Antibody mutations against a cyanobacterial acyl carrier protein

The antibody Fv described here covers a mostly helical surface of acyl carrier protein from Cyanophyceae, along with an adjoining loop. The patch mixes acidic and nonpolar side chains and includes an arginine. No experiment stands behind the structures or binding outcomes below, which are all computed predictions.

Target sequence: MSKEQVLKLITKYTREVAPELEEVPLEPTDSLKNLGIDSVNRAEIIMMVMEDLSLNIPRVEFAGANNIGELADLFAAKL

Starting design: VH: QITLKESGPTLVKPTQTLTLTCTFSGFSLSTGSNRFSWIRQPPGKALEWLALISRSGNNYNNPSLKSRLTVTKDTSKNQVVLTMTNMDPVDTATYYCARLLVFGAFDYWGQGTLVTVSS VL: DIQMTQSPSSLSTSVGDRVTITCRASQGIYNYLAWYQQKPGKAPKLLIYEASSLQSGVASRFSGSGSGTDFTFTISSLQPEDVATYFCQQDYYLPFTFGQGTKLEIK

Co-folded model of the target and the binder:
Amino acid sequence: MSKEQVLKLITKYTREVAPELEEVPLEPTDSLKNLGIDSVNRAEIIMMVMEDLSLNIPRVEFAGANNIGELADLFAAKL
Amino acid sequence: QITLKESGPTLVKPTQTLTLTCTFSGFSLSTGSNRFSWIRQPPGKALEWLALISRSGNNYNNPSLKSRLTVTKDTSKNQVVLTMTNMDPVDTATYYCARLLVFGAFDYWGQGTLVTVSS
Amino acid sequence: DIQMTQSPSSLSTSVGDRVTITCRASQGIYNYLAWYQQKPGKAPKLLIYEASSLQSGVASRFSGSGSGTDFTFTISSLQPEDVATYFCQQDYYLPFTFGQGTKLEIK
């Protein structure tokens, strides 16, 4: 699973939890928090990506990501 | 109103396979990111988590029981099904299905069904 | 697996008393801990998640605190309807594990 594939999952689930972003371009430099996504929905995105990748990793391991690109890097490093 | 209900046999013999069904009402398995677990409680003992089925249908099984457990999801029937092979008297317990919150706690539980394993 | 150890195993006290139950994880789990109430013959009811967040519809006399390995559940003023078994659950890492429970009774 490549970083590009992880970015696609993050983007897919971001729009699922925040349908108002469906028409908004999402870039690796975008912060989910700055896009208006609350902590519950940010955790949900992480959980959904983890499930698709069949990972069993504590959610806190992803707390250091400041944007979509960094979140994808953290996921890719666990593959 | 969201409800979960377990159904299946209440008595099985050693070596038999147990099949339990969890039926959901008040929401649809085909929508959202719902995750479900089977959890059991032997009489007078602690709860034991058995398995999780993810939104996408992936199974995560308790390693202590891994090869004995299969969980499937039938979105058309709004059901999740536990299959547990090679039952033994030590598997006598109340079996619950429960919905997993995003943070891993269980906010909705079925009423539970007691399964007794004896000859 | 992460072992969850509760103390005490049982407690008998009076209506209006402050009740404290503790839960210890065998390793650090940050705040990934929930508390449940279970009455005889009933399914567990979620009271607290993320160590200290009160579930919707749960009375404000229930609270939780702690992080890492040591957690505390408190009932500020015990009511007759609070007679039950209480237990913790970690959701830090699979498999999810539960404490053995604390049976709470009224004198």

Antibody residues carry H: for the heavy chain or L: for the light chain, and unprefixed residues belong to the target. Numbering is sequential along each chain. Each trial mutates the incumbent, the best design so far.

In the starting design, H:Arg35 forms salt bridges with Glu44 and Glu51, while H:Val102 and H:Phe103 in CDR-H3 rest against Ala43. The light chain touches Asn56, Pro58 and Val60, and L:Asp91 pairs with Arg59.

Trial 1, H:Phe103Arg + L:Tyr30Arg + L:Tyr92Glu, is far less likely to bind, by the model. The original rings lie against Ala43 and Arg59, Val60, and Pro58, respectively. With charged side chains in their place, the antibody cannot be positioned reliably. Lost nonpolar packing is a plausible cause, though no single mutation can be blamed.

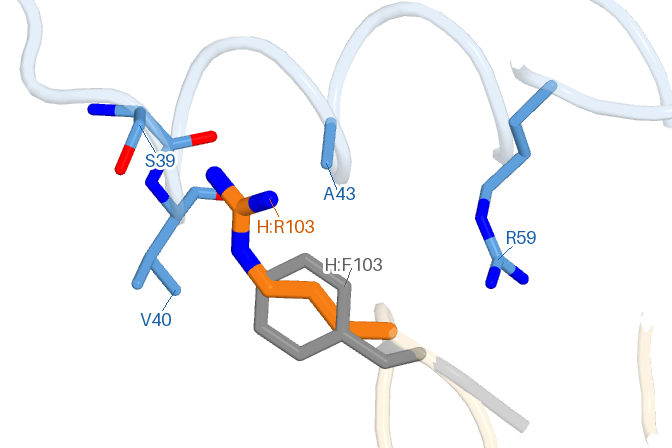
H:Phe103Arg laid onto the earlier pose, with the old side chain gray, the new one orange, and target Ser39, Val40, Ala43 and Arg59 blue. Dashes in these pictures mark polar contacts in a single prediction; the discussion ignores those that don't recur across predictions.

Trial 2 makes L:Tyr92Trp alone, and the model finds binding much less likely. This CDR-L3 tyrosine sits against Pro58, and the variant yields no trustworthy complex. Tryptophan is also aromatic, so its greater bulk or different shape may be the difficulty.

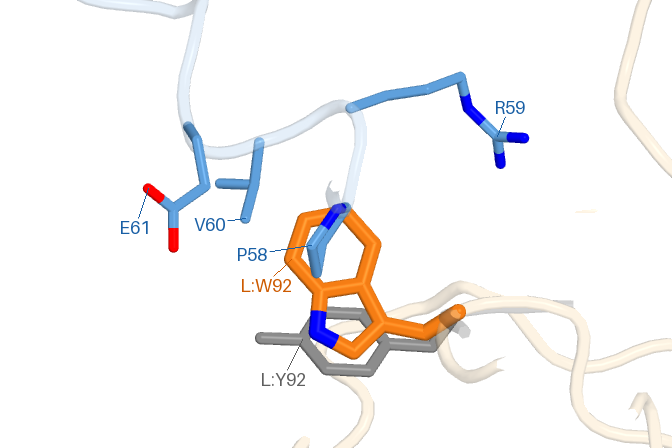
L:Tyr92Trp overlaid on the earlier pose, beside target Pro58, Arg59, Val60 and Glu61.

In trial 3, H:Arg35Val + H:Phe103Leu + L:Leu94Ser makes predicted binding far less likely. Valine cannot reproduce the salt bridges from H:Arg35 to Glu44 and Glu51, and the other mutations shrink side chains that touch Ala43, Arg59 and Asn56. The lost charge is a reasonable suspect, but the variant's placement is too uncertain to check. The starting design remains the incumbent.

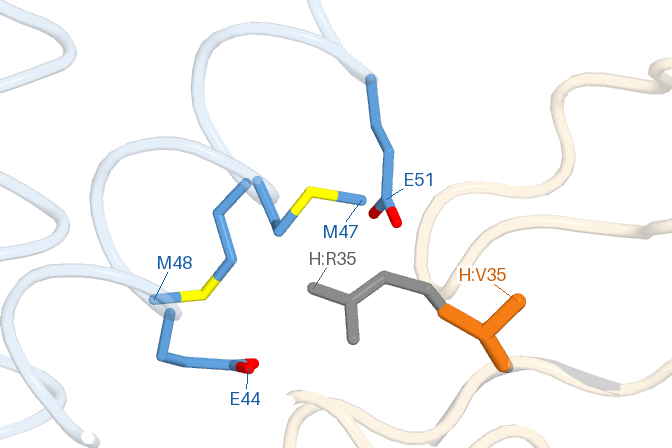
H:Arg35Val superposed on the earlier pose, with target Glu44, Met47, Met48 and Glu51.

Trial 4 introduces L:Leu94Tyr, which the model rates far more likely to bind. Both residues lean on Asn56 and hydrogen-bond to it through their backbone. Elsewhere, H:Tyr60 gains a hydrogen bond to the backbone of Leu55. The larger ring may help seat the antibody against the target loop, although the contacts hardly explain so large a gain. This design becomes the incumbent.

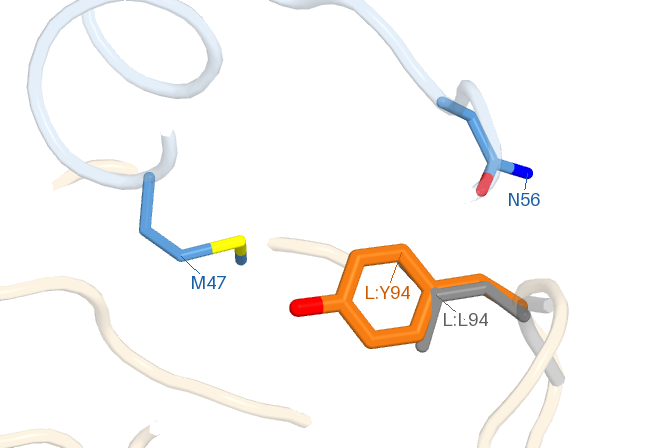
L:Leu94Tyr with target Met47 and Asn56.

With L:Tyr30Glu + L:Tyr93Arg + L:Tyr94Trp, trial 5 is predicted to be much less likely to bind. The replaced tyrosines cover Val60, Pro58 and Asn56, and no dependable arrangement emerges without them. Charges may suit these uncharged partners poorly, or tryptophan may crowd the loop. The incumbent stays.

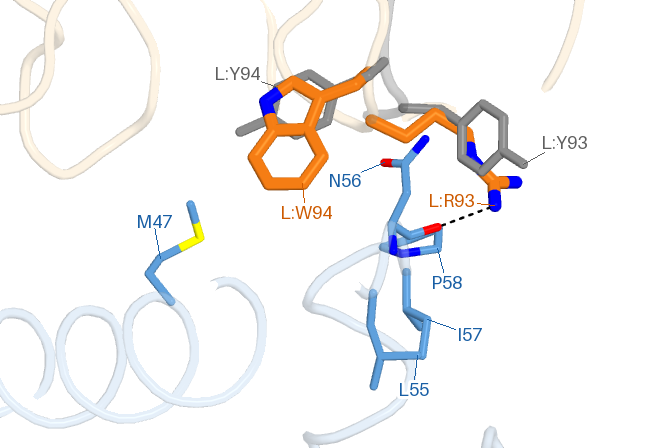
L:Tyr94Trp and L:Tyr93Arg with target Met47, Leu55, Asn56, Ile57 and Pro58.

Trial 6 combines H:Ser54Arg + H:Val102Ile + H:Phe103Tyr, and binding is far less likely in the model. H:Arg54 adds salt bridges to Glu51 and Asp52, and H:Ile102 extends to Met47. However, H:Tyr103 gives up packing against Val40 and Ala43, while H:Asn58 and H:Tyr60 lose their hydrogen bonds to the backbones of Glu51 and Leu55. The added bulk may disturb the fit by more than the new contacts repay, and the variant is set aside.

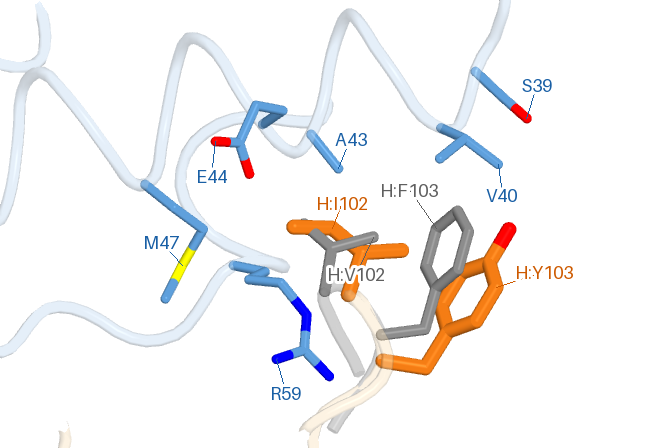
H:Phe103Tyr and H:Val102Ile with target Ser39, Val40, Ala43, Glu44, Met47 and Arg59.

Trial 7, L:Asp91Gly, is less likely to bind, by the model. The salt bridge to Arg59 disappears, and glycine makes no lasting contact. H:Val102 picks up a backbone hydrogen bond to Arg59 as H:Phe103 loses its own. H:Phe103 also leaves Ala43, and L:Tyr32 no longer rests on Val60. An acidic partner for Arg59 seems to help organize this region, and the incumbent keeps its aspartate.

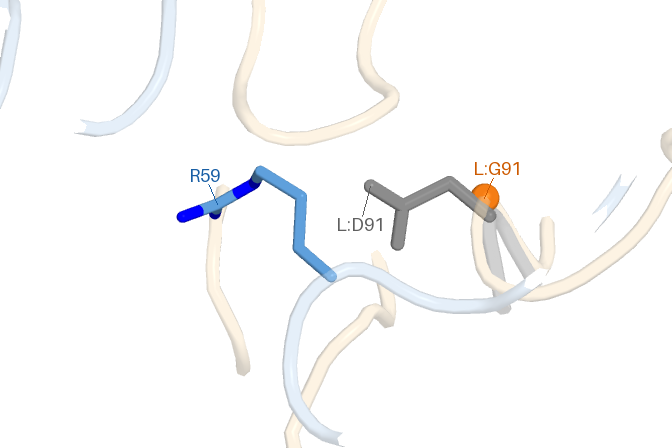
L:Asp91Gly with target Arg59.

In trial 8, the model judges H:Ser56Asn + H:Tyr60Phe + L:Tyr93Ile more likely to bind. H:Ser56 only grazes Asp52, whereas the longer asparagine hydrogen-bonds to it. H:Phe60 lacks the hydroxyl for the Leu55 bond, but stays against Glu51 and also meets target Ser54. L:Ile93 preserves the packing against Asn56 and Pro58. The new hydrogen bond may contribute, though its effect is not isolated. All three mutations are carried forward.

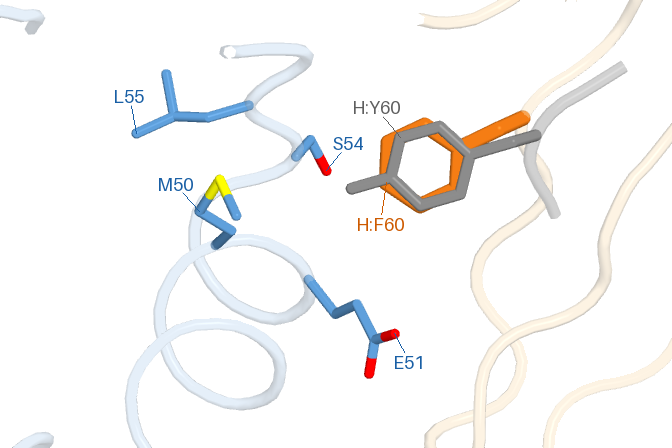
H:Tyr60Phe with target Met50, Glu51, Ser54 and Leu55.

Trial 9 tests H:Asn34Phe, and predicted binding is about as likely as before. Neither side chain at this CDR-H1 position keeps contact with the target, which probably explains why so different a residue matters so little. The mutation is not kept.

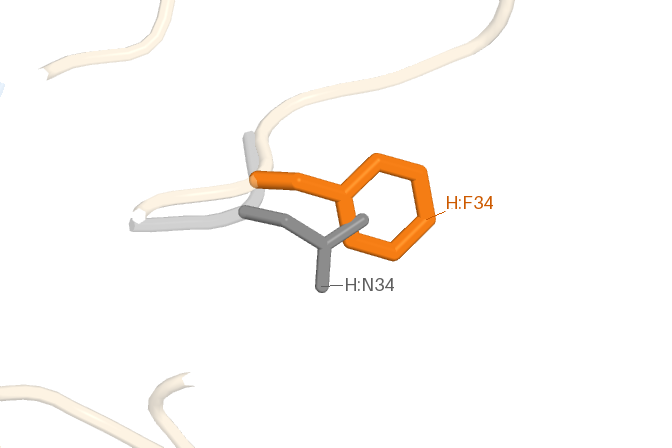
H:Asn34Phe, with no target residue near enough to draw.

For trial 10, H:Ser54Trp + H:Arg55Leu + L:Tyr32His, the model makes binding less likely. In the incumbent, H:Arg55 hydrogen-bonds to Tyr13, pairs with Asp52 and lies along Met48. Leucine retains only the Met48 contact. H:Trp54 reaches Met50 and target Ser54, but nearby H:Asn56 and H:Asn58 lose hydrogen bonds. L:His32 bonds to Arg59 while letting go of Val60. Extra nonpolar contact appears a poor substitute for the polar network of CDR-H2, and the incumbent stands.

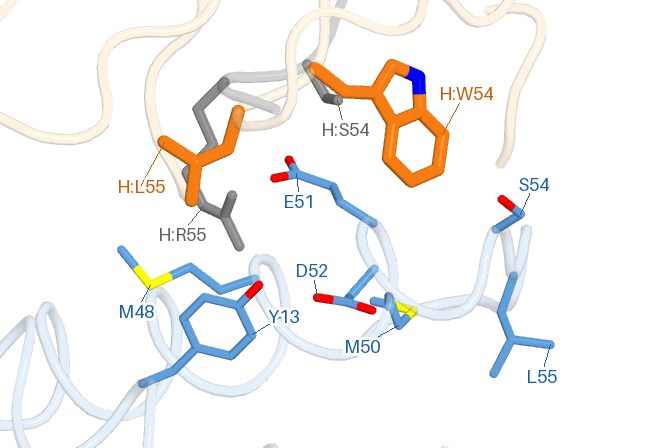
H:Arg55Leu and H:Ser54Trp with target Tyr13, Met48, Met50, Glu51, Asp52, Ser54 and Leu55.

Trial 11 brings H:Ser33Arg + L:Tyr32Asp + L:Asp91Gly and is more likely to bind, by the model. H:Arg33 lies against Glu44 and Met48, which the serine scarcely reaches. L:Asp32 trades the tyrosine's packing and its hydrogen bond to Val60 for a salt bridge with Arg59, and L:Gly91 bonds to that arginine through its backbone. H:Arg55 gains a salt bridge to Glu51, and H:Arg35 and H:Val102 now touch Met47.

L:Asp91Gly is unfavorable alone in trial 7, so a likely reading is that L:Asp32 takes over as the acidic partner of Arg59. The share due to H:Arg33 cannot be separated. All three mutations enter the incumbent.

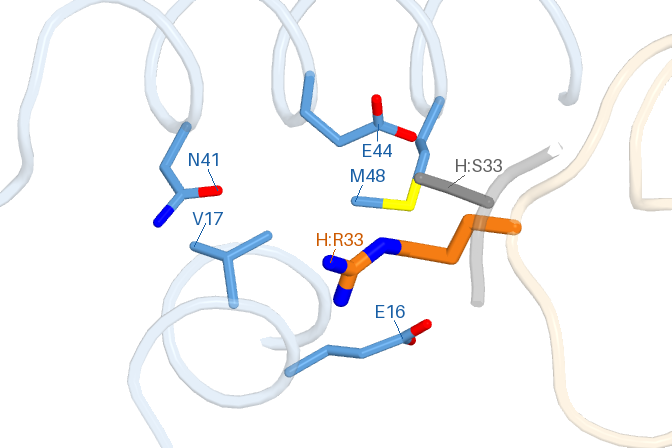
H:Ser33Arg with target Glu16, Val17, Asn41, Glu44 and Met48.

Trial 12, H:Phe103Tyr, leaves the modelled likelihood of binding essentially unchanged. Either residue touches Val40 and makes a backbone hydrogen bond to Arg59, though H:Arg33 slips off Met48 in the variant. This tolerance suggests that the loss in trial 6 arises from the accompanying mutations or the earlier background. Phenylalanine is retained.

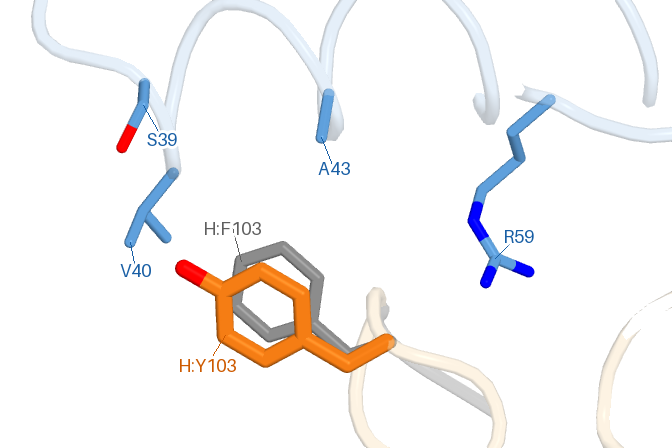
H:Phe103Tyr with target Ser39, Val40, Ala43 and Arg59.

In trial 13, H:Arg33Gly + H:Val102Gln + L:Tyr30Arg is computed to be less likely to bind. Glycine abandons Glu44 and Met48. H:Gln102 loses Ala43 but hydrogen-bonds to Glu44 and the backbone of Val40, and L:Arg30 still touches Val60. Meanwhile, H:Arg55 switches its salt bridges from Glu51 and Asp52 to Glu16, and H:Asn58 loses a bond to target Ser54. The new polar contacts apparently fail to cover these losses, and none of the mutations is kept.

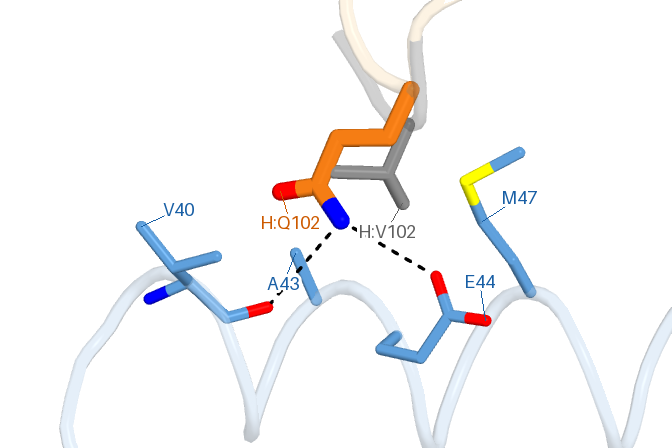
H:Val102Gln with target Val40, Ala43, Glu44 and Met47.

Trial 14 makes H:Arg33Leu + H:Val102Gln + L:Ile93His, which the model considers far less likely to bind. H:Leu33 has no stable contact, and H:Gln102 keeps the backbone bond to Arg59 but leaves both Ala43 and Met47. H:Arg55 and H:Asn58 change as in trial 13. Although L:His93 adds hydrogen bonds to Asn56, the heavy chain's reduced contact with the helix plausibly outweighs them. The incumbent is unchanged.

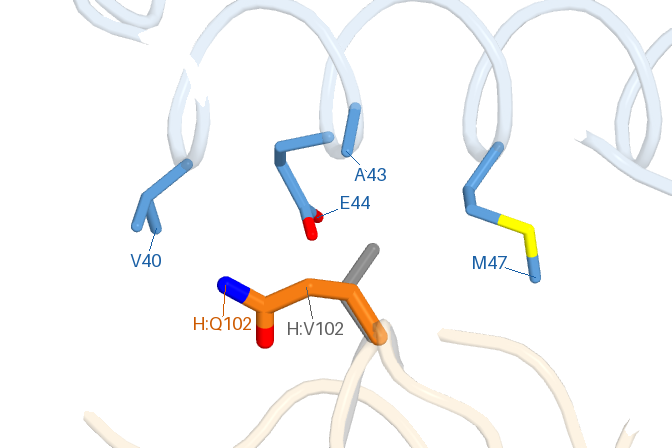
H:Val102Gln beside target Val40, Ala43, Glu44 and Met47.

With H:Arg35Phe + H:Ser54Asn + H:Val102Glu in trial 15, binding becomes much less likely, by the model. No reliable complex is obtained, so any explanation rests on the old contacts. Phenylalanine removes the charge that pairs with Glu44 and Glu51, asparagine enlarges a side chain beside Glu51, and glutamate puts an acid where valine touches Ala43 and Met47. Repulsion from the acidic helix is a possible cause. The variant is dropped.

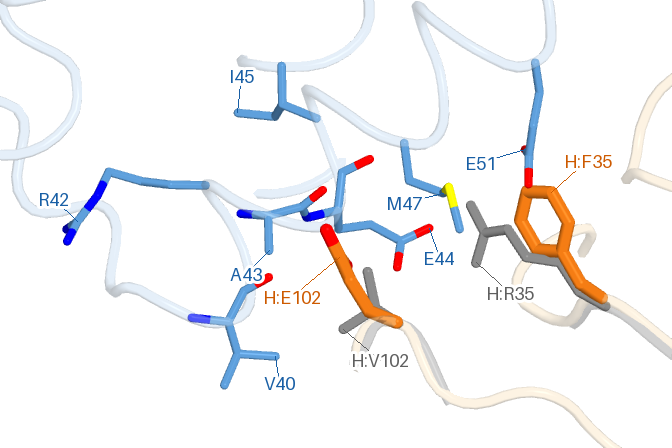
H:Val102Glu and H:Arg35Phe laid onto the earlier pose, with target Val40, Arg42, Ala43, Glu44, Ile45, Met47 and Glu51.

Trial 16, H:Arg33Asn + L:Asp32Tyr + L:Tyr94Leu, is predicted less likely to bind. H:Asn33 reaches Met48 but not Glu44, and L:Leu94 keeps the contacts with Asn56. L:Tyr32 rests against Arg59 without pairing with its charge, and the backbone bonds from H:Phe103 and L:Gly91 to Arg59 vanish. As in trial 7, that arginine lacks an acidic partner, which may account for part of the decline.

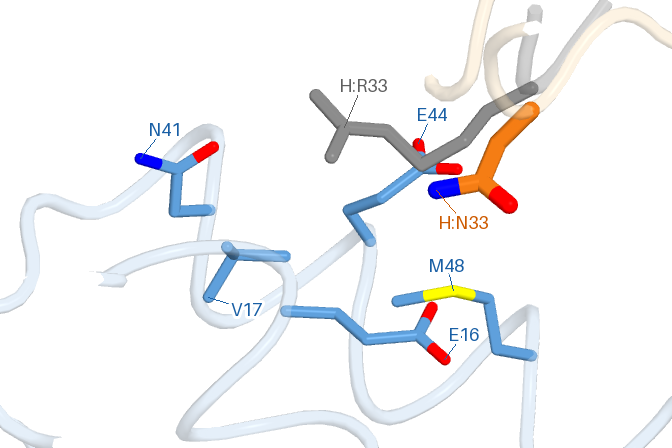
H:Arg33Asn with target Glu16, Val17, Asn41, Glu44 and Met48.

The best design overall is the incumbent from trial 11, carrying H:Ser33Arg + H:Ser56Asn + H:Tyr60Phe + L:Tyr32Asp + L:Asp91Gly + L:Tyr93Ile + L:Leu94Tyr. By the model, it is far more likely to bind than the starting design, and its interface is predicted with confidence.

Final design: VH: QITLKESGPTLVKPTQTLTLTCTFSGFSLSTGRNRFSWIRQPPGKALEWLALISRNGNNFNNPSLKSRLTVTKDTSKNQVVLTMTNMDPVDTATYYCARLLVFGAFDYWGQGTLVTVSS VL: DIQMTQSPSSLSTSVGDRVTITCRASQGIYNDLAWYQQKPGKAPKLLIYEASSLQSGVASRFSGSGSGTDFTFTISSLQPEDVATYFCQQGYIYPFTFGQGTKLEIK

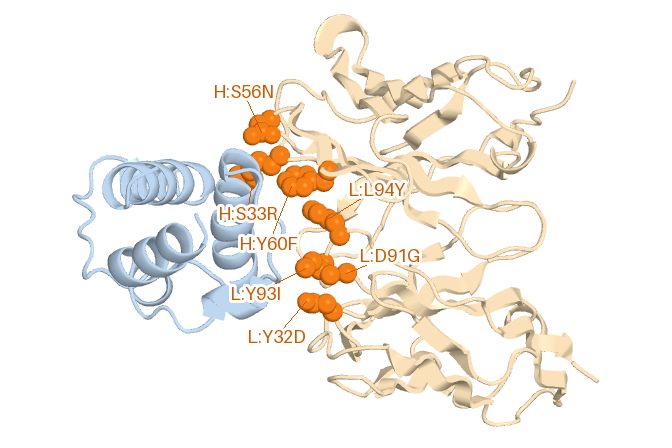
The final complex, with the target pale blue, the antibody pale orange, and side chains that differ from the start as orange spheres.

Against this target, the predictions favor positive charge facing the acidic helix: H:Arg35 at Glu44 and Glu51, H:Arg55 at Glu51 and Asp52, and H:Arg33 along Glu44 and Met48. Nearby, they favor a small residue at H:54 and hydrogen-bonding asparagines at H:56 and H:58. CDR-H3 does best with a compact nonpolar H:Val102 against Ala43 and Met47, and phenylalanine or tyrosine at H:103 against Val40.

Around Arg59, the favored designs supply an aspartate, from L:91 or L:32, together with backbone hydrogen bonds. Asn56, Pro58 and Val60 are best covered by uncharged side chains, with tyrosines at L:30, L:92 and L:94, and isoleucine or tyrosine at L:93.

The predictions argue against leaving Arg59 unpaired or placing tryptophan at L:92, both seen with single mutations. Combined mutations suggest, less directly, avoiding the loss of the heavy-chain interface arginines, bulk at H:54, polar side chains at H:102, and charges in place of the rings that cover Pro58 and Val60.